Client: The target is a HicB-like antitoxin domain-containing protein, from a toxin-antitoxin system. Where does my antibody Fv sit on it?

The target sequence is: MRFTAVITKEGKWYIAHCVELGVVSQGRTIEEAQANLKEAVELYIESFGREDLPESSCEVILYPFEVAI

The starting Fv is: VH: QVQLKESGPGLVAPSQSLSITCTVSGFSLSDYSMNWVRQPPEKGLEWLGMILSSGITTYNSALKSRLSITKDNSKSQVFLKMNSLQTDDTARYYCAMSSGGGTPDYWGQGTLVTVSA VL: NIMMTQSPSSLAVSAGEKVTMSCKSSQSLGKKDSLSSNIAWYQQKPGQSPKLLIYWASDRYSGVPDRFTGSGSGTDFTLTINSVQTEDLAVYYCHQTLFPFTFGGGTKLEIK

The two are predicted to dock like this:
């Protein structure tokens, strides 16, 4: 099953957020934050079961764009 | 430097809503996550939720239906709202900033909220 | 939620003694070889807000004396104070940072 991570830098740390489940994790690198988030999501599913997963499999597209300000 | 201060109602009746404001200085809310944590008298700490620098929120799953965390970056304020208070919601409520490592490292002094008939 | 169990609930020691306290999680908080373990330790002195001591299982927060040492992995974690000082009177909480965040029940340290 596919999940989407949004990773932001907060200070010297990376915060990873699972859009579908609201699970959050962190790491010193992007790779570490992603790996820790995957582990957190796996543990969340084990703890709360599969019935709490999103009803539909929506595609999430992150599309960066710029505006003049 | 980094300062956080909670301001809340003090005394609240059961079934009412709680609103607490955390006013911060020394950093930008657009750069760091903010946490809400509570501590009932003579008991341990309970994490309530967080708002990421991006504005994305995540909550303690047991309390999610009653909680709302919002912020106003321009006013340097973070807001906690909790609905349907009961007496076991009596606690000291803290806001806390995560400046690194993902864990809260700067804490306000907390504000006591008593839920009593 | 991940349950965090701290032991003992309280202890009393003389200044200069070594203290060890335990925190156990109901689920693994990370792989042993991970650069990050999802656990932190907090000190709360009477009448004060919690203060971060240790993050990522073993990393000391800025300004924390080196007598405080964190260790452990998986489900078993330890905070050690090598030579207790009188100002170390506090309740110590472990805190897991794997979502959702939870705290242990605390270990109260008293100085004789």
């Amino acid at each position: 099953m596919r999940f989407t991570a949004v990773i932001t830098k907060e200070g010297k740390w990376y915060i990873a957020h699972c859009v579908e489940l609201g699970v959050v994790s962190q790491g010193r690198t992007i790779e570490e934050a992603q790996a820790n988030l995957k582990e957190a999501v796996e543990l969340y599913i084990e703890s709360f079961g599969r019935e709490d997963l999103p009803e539909s499999s929506c595609e999430v597209i992150l599309y960066p764009f710029e505006v003049a300000i | 430097q980094v300062q956080l201060k909670e301001s809340g109602p003090g005394l609240v009746a059961p079934s009412q809503s709680l609103s607490i404001t955390c006013t911060v200085s020394g950093f930008s809310l657009s750069d760091y996550s903010m946490n809400w944590v509570r501590q009932p008298p003579e008991k341990g700490l309970e994490w309530l939720g967080m708002i990421l620098s991006s504005g994305i929120t995540t909550y303690n799953s047991a309390l999610k239906s009653r909680l709302s965390i919002t912020k106003d970056n321009s006013k340097s304020q973070v807001f906690l709202k909790m609905n349907s208070l009961q007496t076991d919601d009596t606690a000291r409520y803290y806001c806390a900033m995560s400046s690194g490592g993902g864990t809260p490292d700067y804490w306000g002094q907390g504000t006591l909220v008593t839920v009593s008939a | 939620n991940i349950m965090m169990t701290q032991s003992p609930s309280s202890l009393a020691v003389s200044a200069g003694e070594k203290v060890t306290m335990s925190c156990k999680s109901s689920q693994s908080l990370g792989k042993k070889d991970s650069l990050s373990s999802n656990i932190a330790w907090y000190q709360q002195k009477p009448g004060q807000s919690p203060k971060l001591l240790i993050y990522w299982a073993s990393d000391r927060y800025s300004g924390v004396p080196d007598r405080f040492t964190g260790s452990g992995s998986g489900t078993d974690f330890t905070l050690t104070i090598n030579s207790v000082q009188t100002e170390d009177l506090a309740v110590y909480y472990c805190h897991q940072t794997l979502f959702p965040f939870t705290f242990g029940g605390g270990t109260k340290l008293e100085i004789k």

Consultant: The modelled site spans strands carrying E10, W13 and V24, and a helical stretch from E32 to F48. Every structure and outcome here is predicted rather than measured. Antibody residues are marked HC or LC for heavy or light chain and numbered sequentially along each; unmarked residues are the target's. The parent is the best design so far.

Client: The first round pairs LC D59N with LC F99S. What happens?

Consultant: Predicted binding is essentially unchanged, so the starting design remains the parent. LC F99, in CDR-L3, lies against V23 and Y44, while the smaller serine touches V24 instead. Neither residue at LC 59 makes a lasting contact.

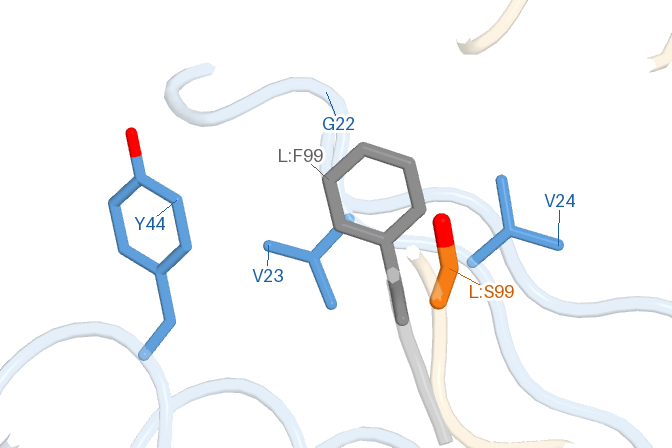
LC F99S is shown near V23, V24 and Y44, with the old side chain gray, the new one orange and target residues blue. Each close-up shows one of several predicted models, with close polar atoms joined by dashes; the description keeps to bonds found in a majority of the models.

Client: What about HC S99L with LC D59E?

Consultant: The predicted effect is about neutral, and neither is kept. Serine and leucine at HC 99, in CDR-H3, both merely graze E10 and W13, and the longer acid at LC 59 finds no regular partner.

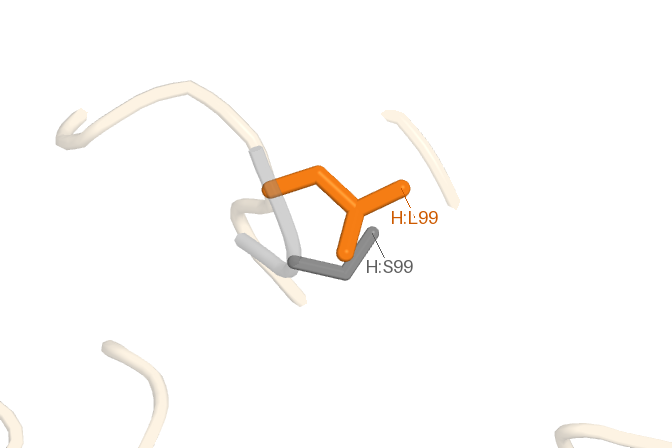
HC S99L is shown with no target residue close enough to draw.

Client: And LC N38R?

Consultant: The modelled interaction gets stronger. This CDR-L1 asparagine only brushes Q26, whereas arginine reaches the helix, hydrogen bonding to the backbone of N36 and forming a salt bridge with E39. Its length and positive charge appear to suit that acidic surface. This becomes the parent.

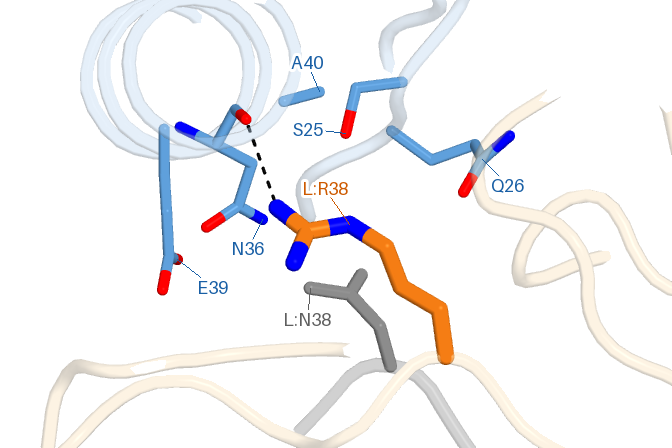
LC N38R is shown with Q26, N36 and E39.

Client: How do HC Y32N and LC R38S fare together?

Consultant: Predicted binding is sharply reduced, and the parent stays. In the parent, HC Y32 rests on G11 while LC R38 holds N36 and E39. The variant cannot be placed reliably on the target. Shortening both side chains plausibly costs those contacts, but their shares of the loss cannot be separated.

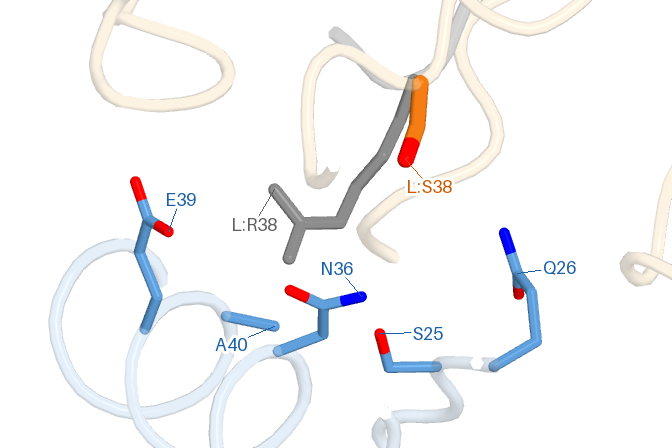
LC R38S is shown with Q26, N36 and E39.

Client: What does HC S33I do?

Consultant: It is predicted to impair binding and is dropped. This CDR-H1 serine hydrogen bonds to E10 through both backbone and side chain. Isoleucine is bulkier and has no hydroxyl to offer the carboxylate, a likely cause, though the variant's bound arrangement is too uncertain to confirm it.

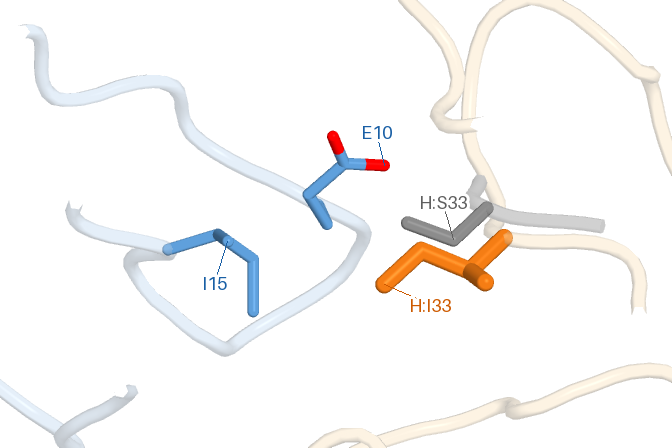
HC S33I is shown beside E10 and I15.

Client: What comes of HC G101D plus HC G102D?

Consultant: The modelled interaction gets much weaker, so both glycines stay. They sit in CDR-H3, HC G101 skimming W13 and both skimming Q26. No dependable complex emerges for the variant; adjacent negative charges may be hard to accommodate, or the loop may change shape.

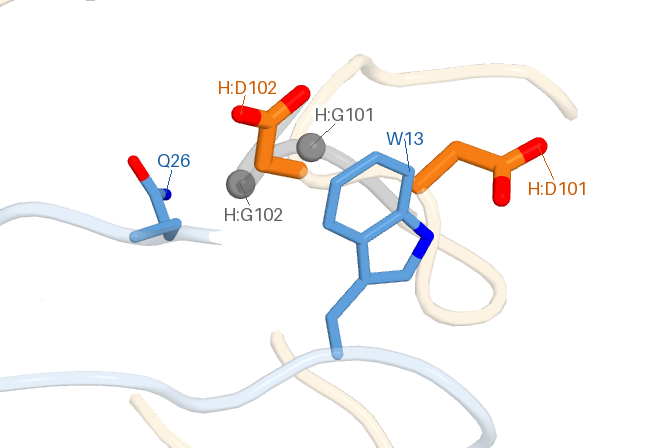
HC G101D and HC G102D are shown with W13 and Q26.

Client: And HC S54D with HC G100Y?

Consultant: The pair is predicted to boost binding, and both are carried forward. Two glancing contacts become closer ones: HC D54, in CDR-H2, settles against T8, and the ring of HC Y100 meets W13. Fuller packing probably helps, but neither mutation can be credited alone.

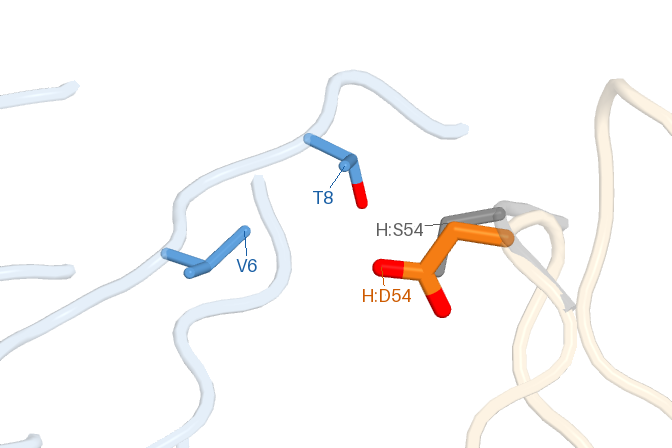
HC S54D is shown near V6 and T8.

Client: What is the result for HC S33T?

Consultant: Predicted binding is improved, making this the parent. Threonine keeps both hydrogen bonds to E10. It is branched like isoleucine but retains a hydroxyl, suggesting that this group is what matters. The contacts do not explain its advantage over serine, and HC Y100 even loses its packing against W13.

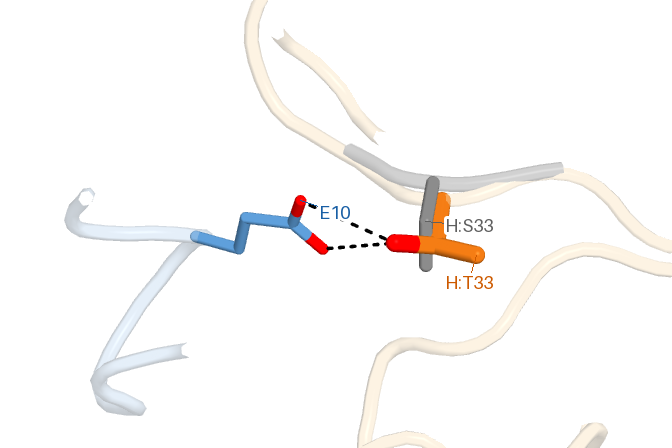
HC S33T is shown beside E10.

Client: This round combines HC G102P and LC D59S. How does it go?

Consultant: Predicted binding is about the same, so neither is adopted. Proline fits against Q26 more closely than glycine, and HC Y100 regains W13. However, LC D59, in CDR-L2, has a salt bridge to R28 in this parent, which serine gives up. The gains and loss may cancel.

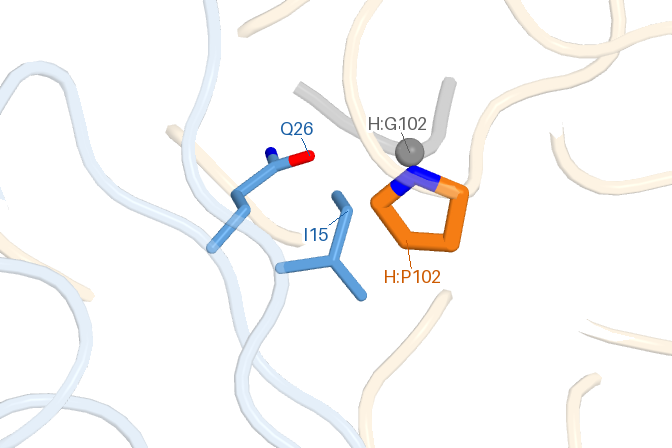
HC G102P is shown with I15 and Q26.

Client: What about HC S99G?

Consultant: The modelled interaction holds roughly level, and the parent stands. Both residues only brush W13. Together with the leucine result, this suggests the side chain contributes little.

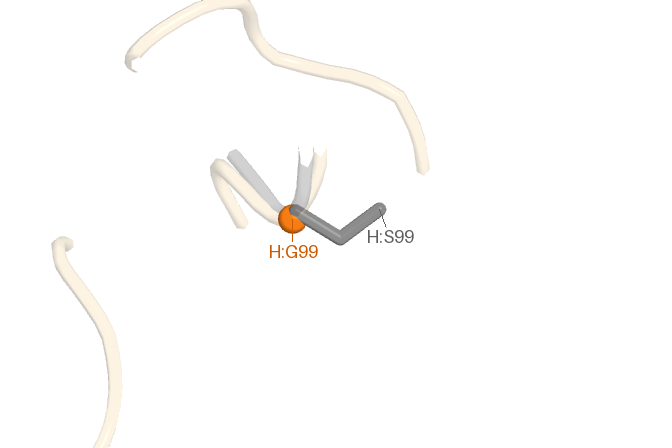
HC S99G is shown without target residues, none being near enough to draw.

Client: And HC G102H?

Consultant: The predicted effect is roughly neutral, so glycine stays. Where glycine grazes I15 and Q26, histidine nestles against I15, V24, S25 and Q26, hydrogen bonding to Q26 and the S25 backbone. HC Y100 also meets W13, and LC F101 meets V24. These extra contacts bring no evident benefit, perhaps because burying polar groups has a cost.

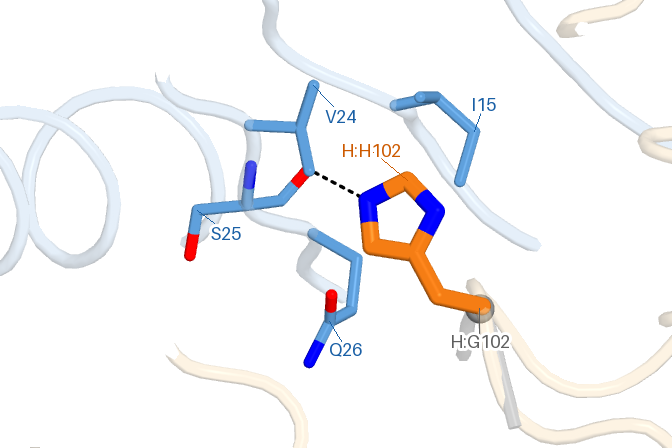
HC G102H is shown among I15, V24, S25 and Q26.

Client: How does LC L35S fare?

Consultant: Predicted binding is practically unchanged, and the mutation is left behind. Although this CDR-L1 leucine touches E32 in the starting design, it has no persistent contact in the parent, and serine gains none.

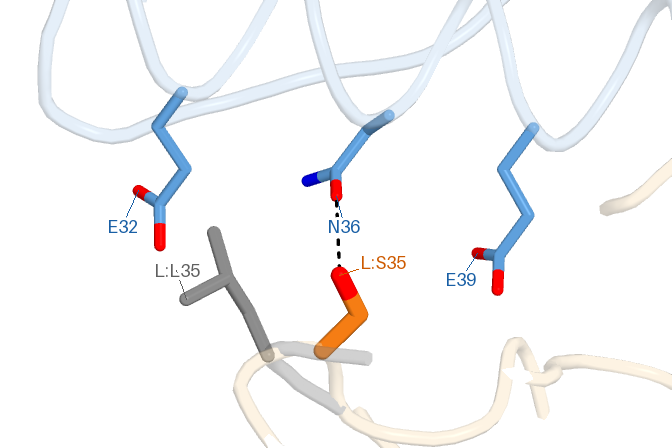
LC L35S is shown near E32, N36 and E39.

Client: What happens with LC L98V?

Consultant: It is predicted to diminish binding, so leucine stays. LC L98, in CDR-L3, covers A40 and L43 on the helix, while the shorter valine reaches only A40. LC W56 also loses R28. New contacts elsewhere, including a hydrogen bond from LC S36 to E39, apparently fail to make up for the lost packing.

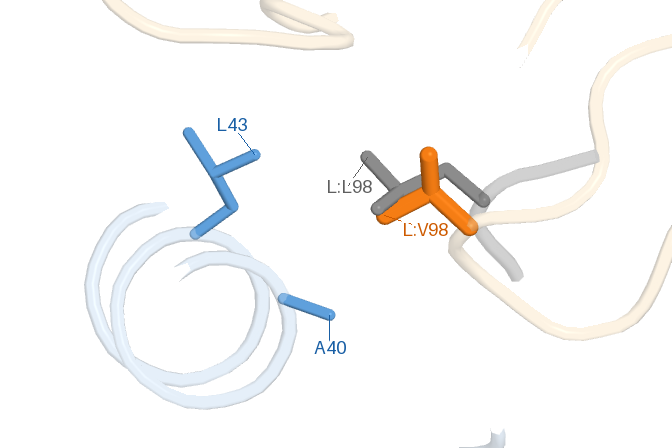
LC L98V is shown with A40 and L43.

Client: And HC D54P?

Consultant: The predicted effect is negative, and aspartate is retained. Proline still lies against T8, but HC L52 loses I15, LC Y55 loses W13 and LC W56 loses R28, while CDR-L1 gains contacts on the helix. The rigid proline may reshape CDR-H2 and shift how the whole Fv sits.

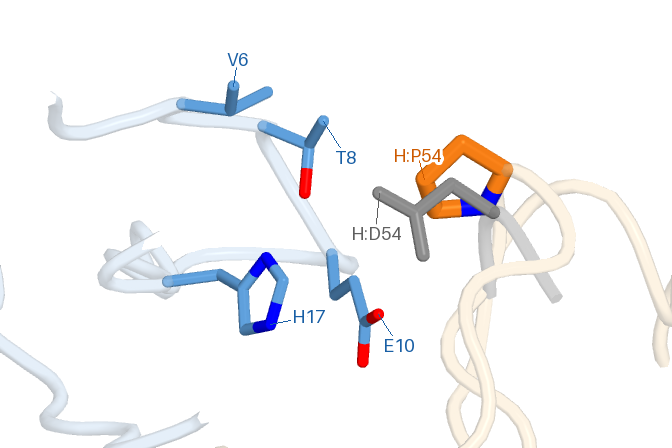
HC D54P is shown with V6, T8, E10 and H17.

Client: What do LC P100D and LC F101Y do together?

Consultant: They are predicted to improve binding, and both join the parent. In CDR-L3, neither residue at LC 100 engages the target, while tyrosine at LC 101 lightly touches V24 and Q26 where phenylalanine has no stable contact. Elsewhere, HC S99 gains a backbone hydrogen bond to W13, and LC F99 loses L43. The benefit may come indirectly from loop shape, and it cannot be assigned to either mutation.

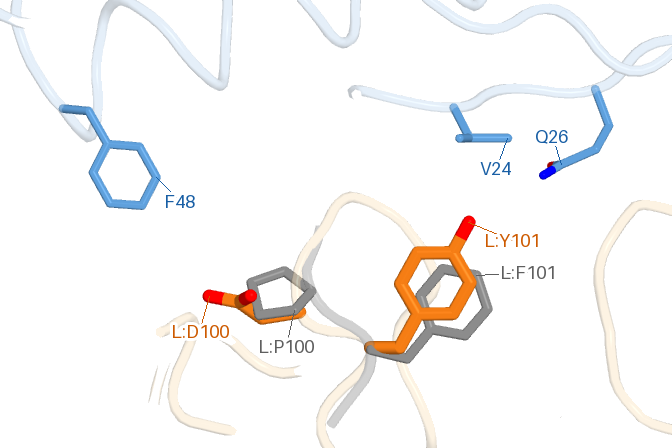
LC P100D and LC F101Y are shown with V24, Q26 and F48.

Client: Which design comes out best overall?

Consultant: The one carrying HC S33T, HC S54D, HC G100Y, LC N38R, LC P100D and LC F101Y. Its predicted binding is greatly improved over the start, and its interface is modelled with confidence.

Its sequence is: VH: QVQLKESGPGLVAPSQSLSITCTVSGFSLSDYTMNWVRQPPEKGLEWLGMILSDGITTYNSALKSRLSITKDNSKSQVFLKMNSLQTDDTARYYCAMSSYGGTPDYWGQGTLVTVSA VL: NIMMTQSPSSLAVSAGEKVTMSCKSSQSLGKKDSLSSRIAWYQQKPGQSPKLLIYWASDRYSGVPDRFTGSGSGTDFTLTINSVQTEDLAVYYCHQTLFDYTFGGGTKLEIK

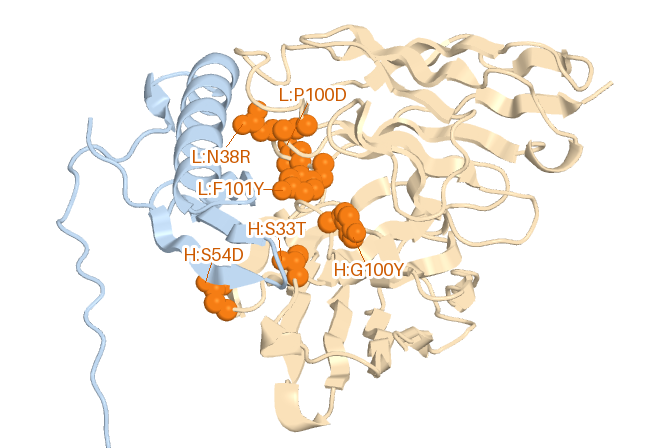
The whole complex is shown with the target pale blue, the binder pale orange and side chains that differ from the start as orange spheres.

Client: So what does this target want from a binder?

Consultant: On the strands, the predictions favor small hydroxyl residues around E10, namely HC T33 and HC S53, with HC Y32 alongside. Hydrophobic HC M50, HC L52 and HC I56 cover the patch formed by I15, H17 and V24. HC D54 meets T8, and aromatic LC Y55 and LC W56 lie against W13.

On the helix, they favor long, positive side chains facing the acids: LC R38 at E39, and LC K31 at E42 and E46. They also favor leucine's reach at LC 98, spanning A40 and L43. LC F99 covers Y44 and F48, though serine is tolerated there in an early pair. Several of these positions are never mutated, so their roles rest on modelled contacts alone.

The predictions argue against isoleucine at HC 33, proline at HC 54, valine at LC 98, paired aspartates at HC 101 and HC 102, and losing HC Y32 and LC R38 together. They favor preserving the hydrogen bonds to E10 and the charge pairing on the helix over simply adding contacts.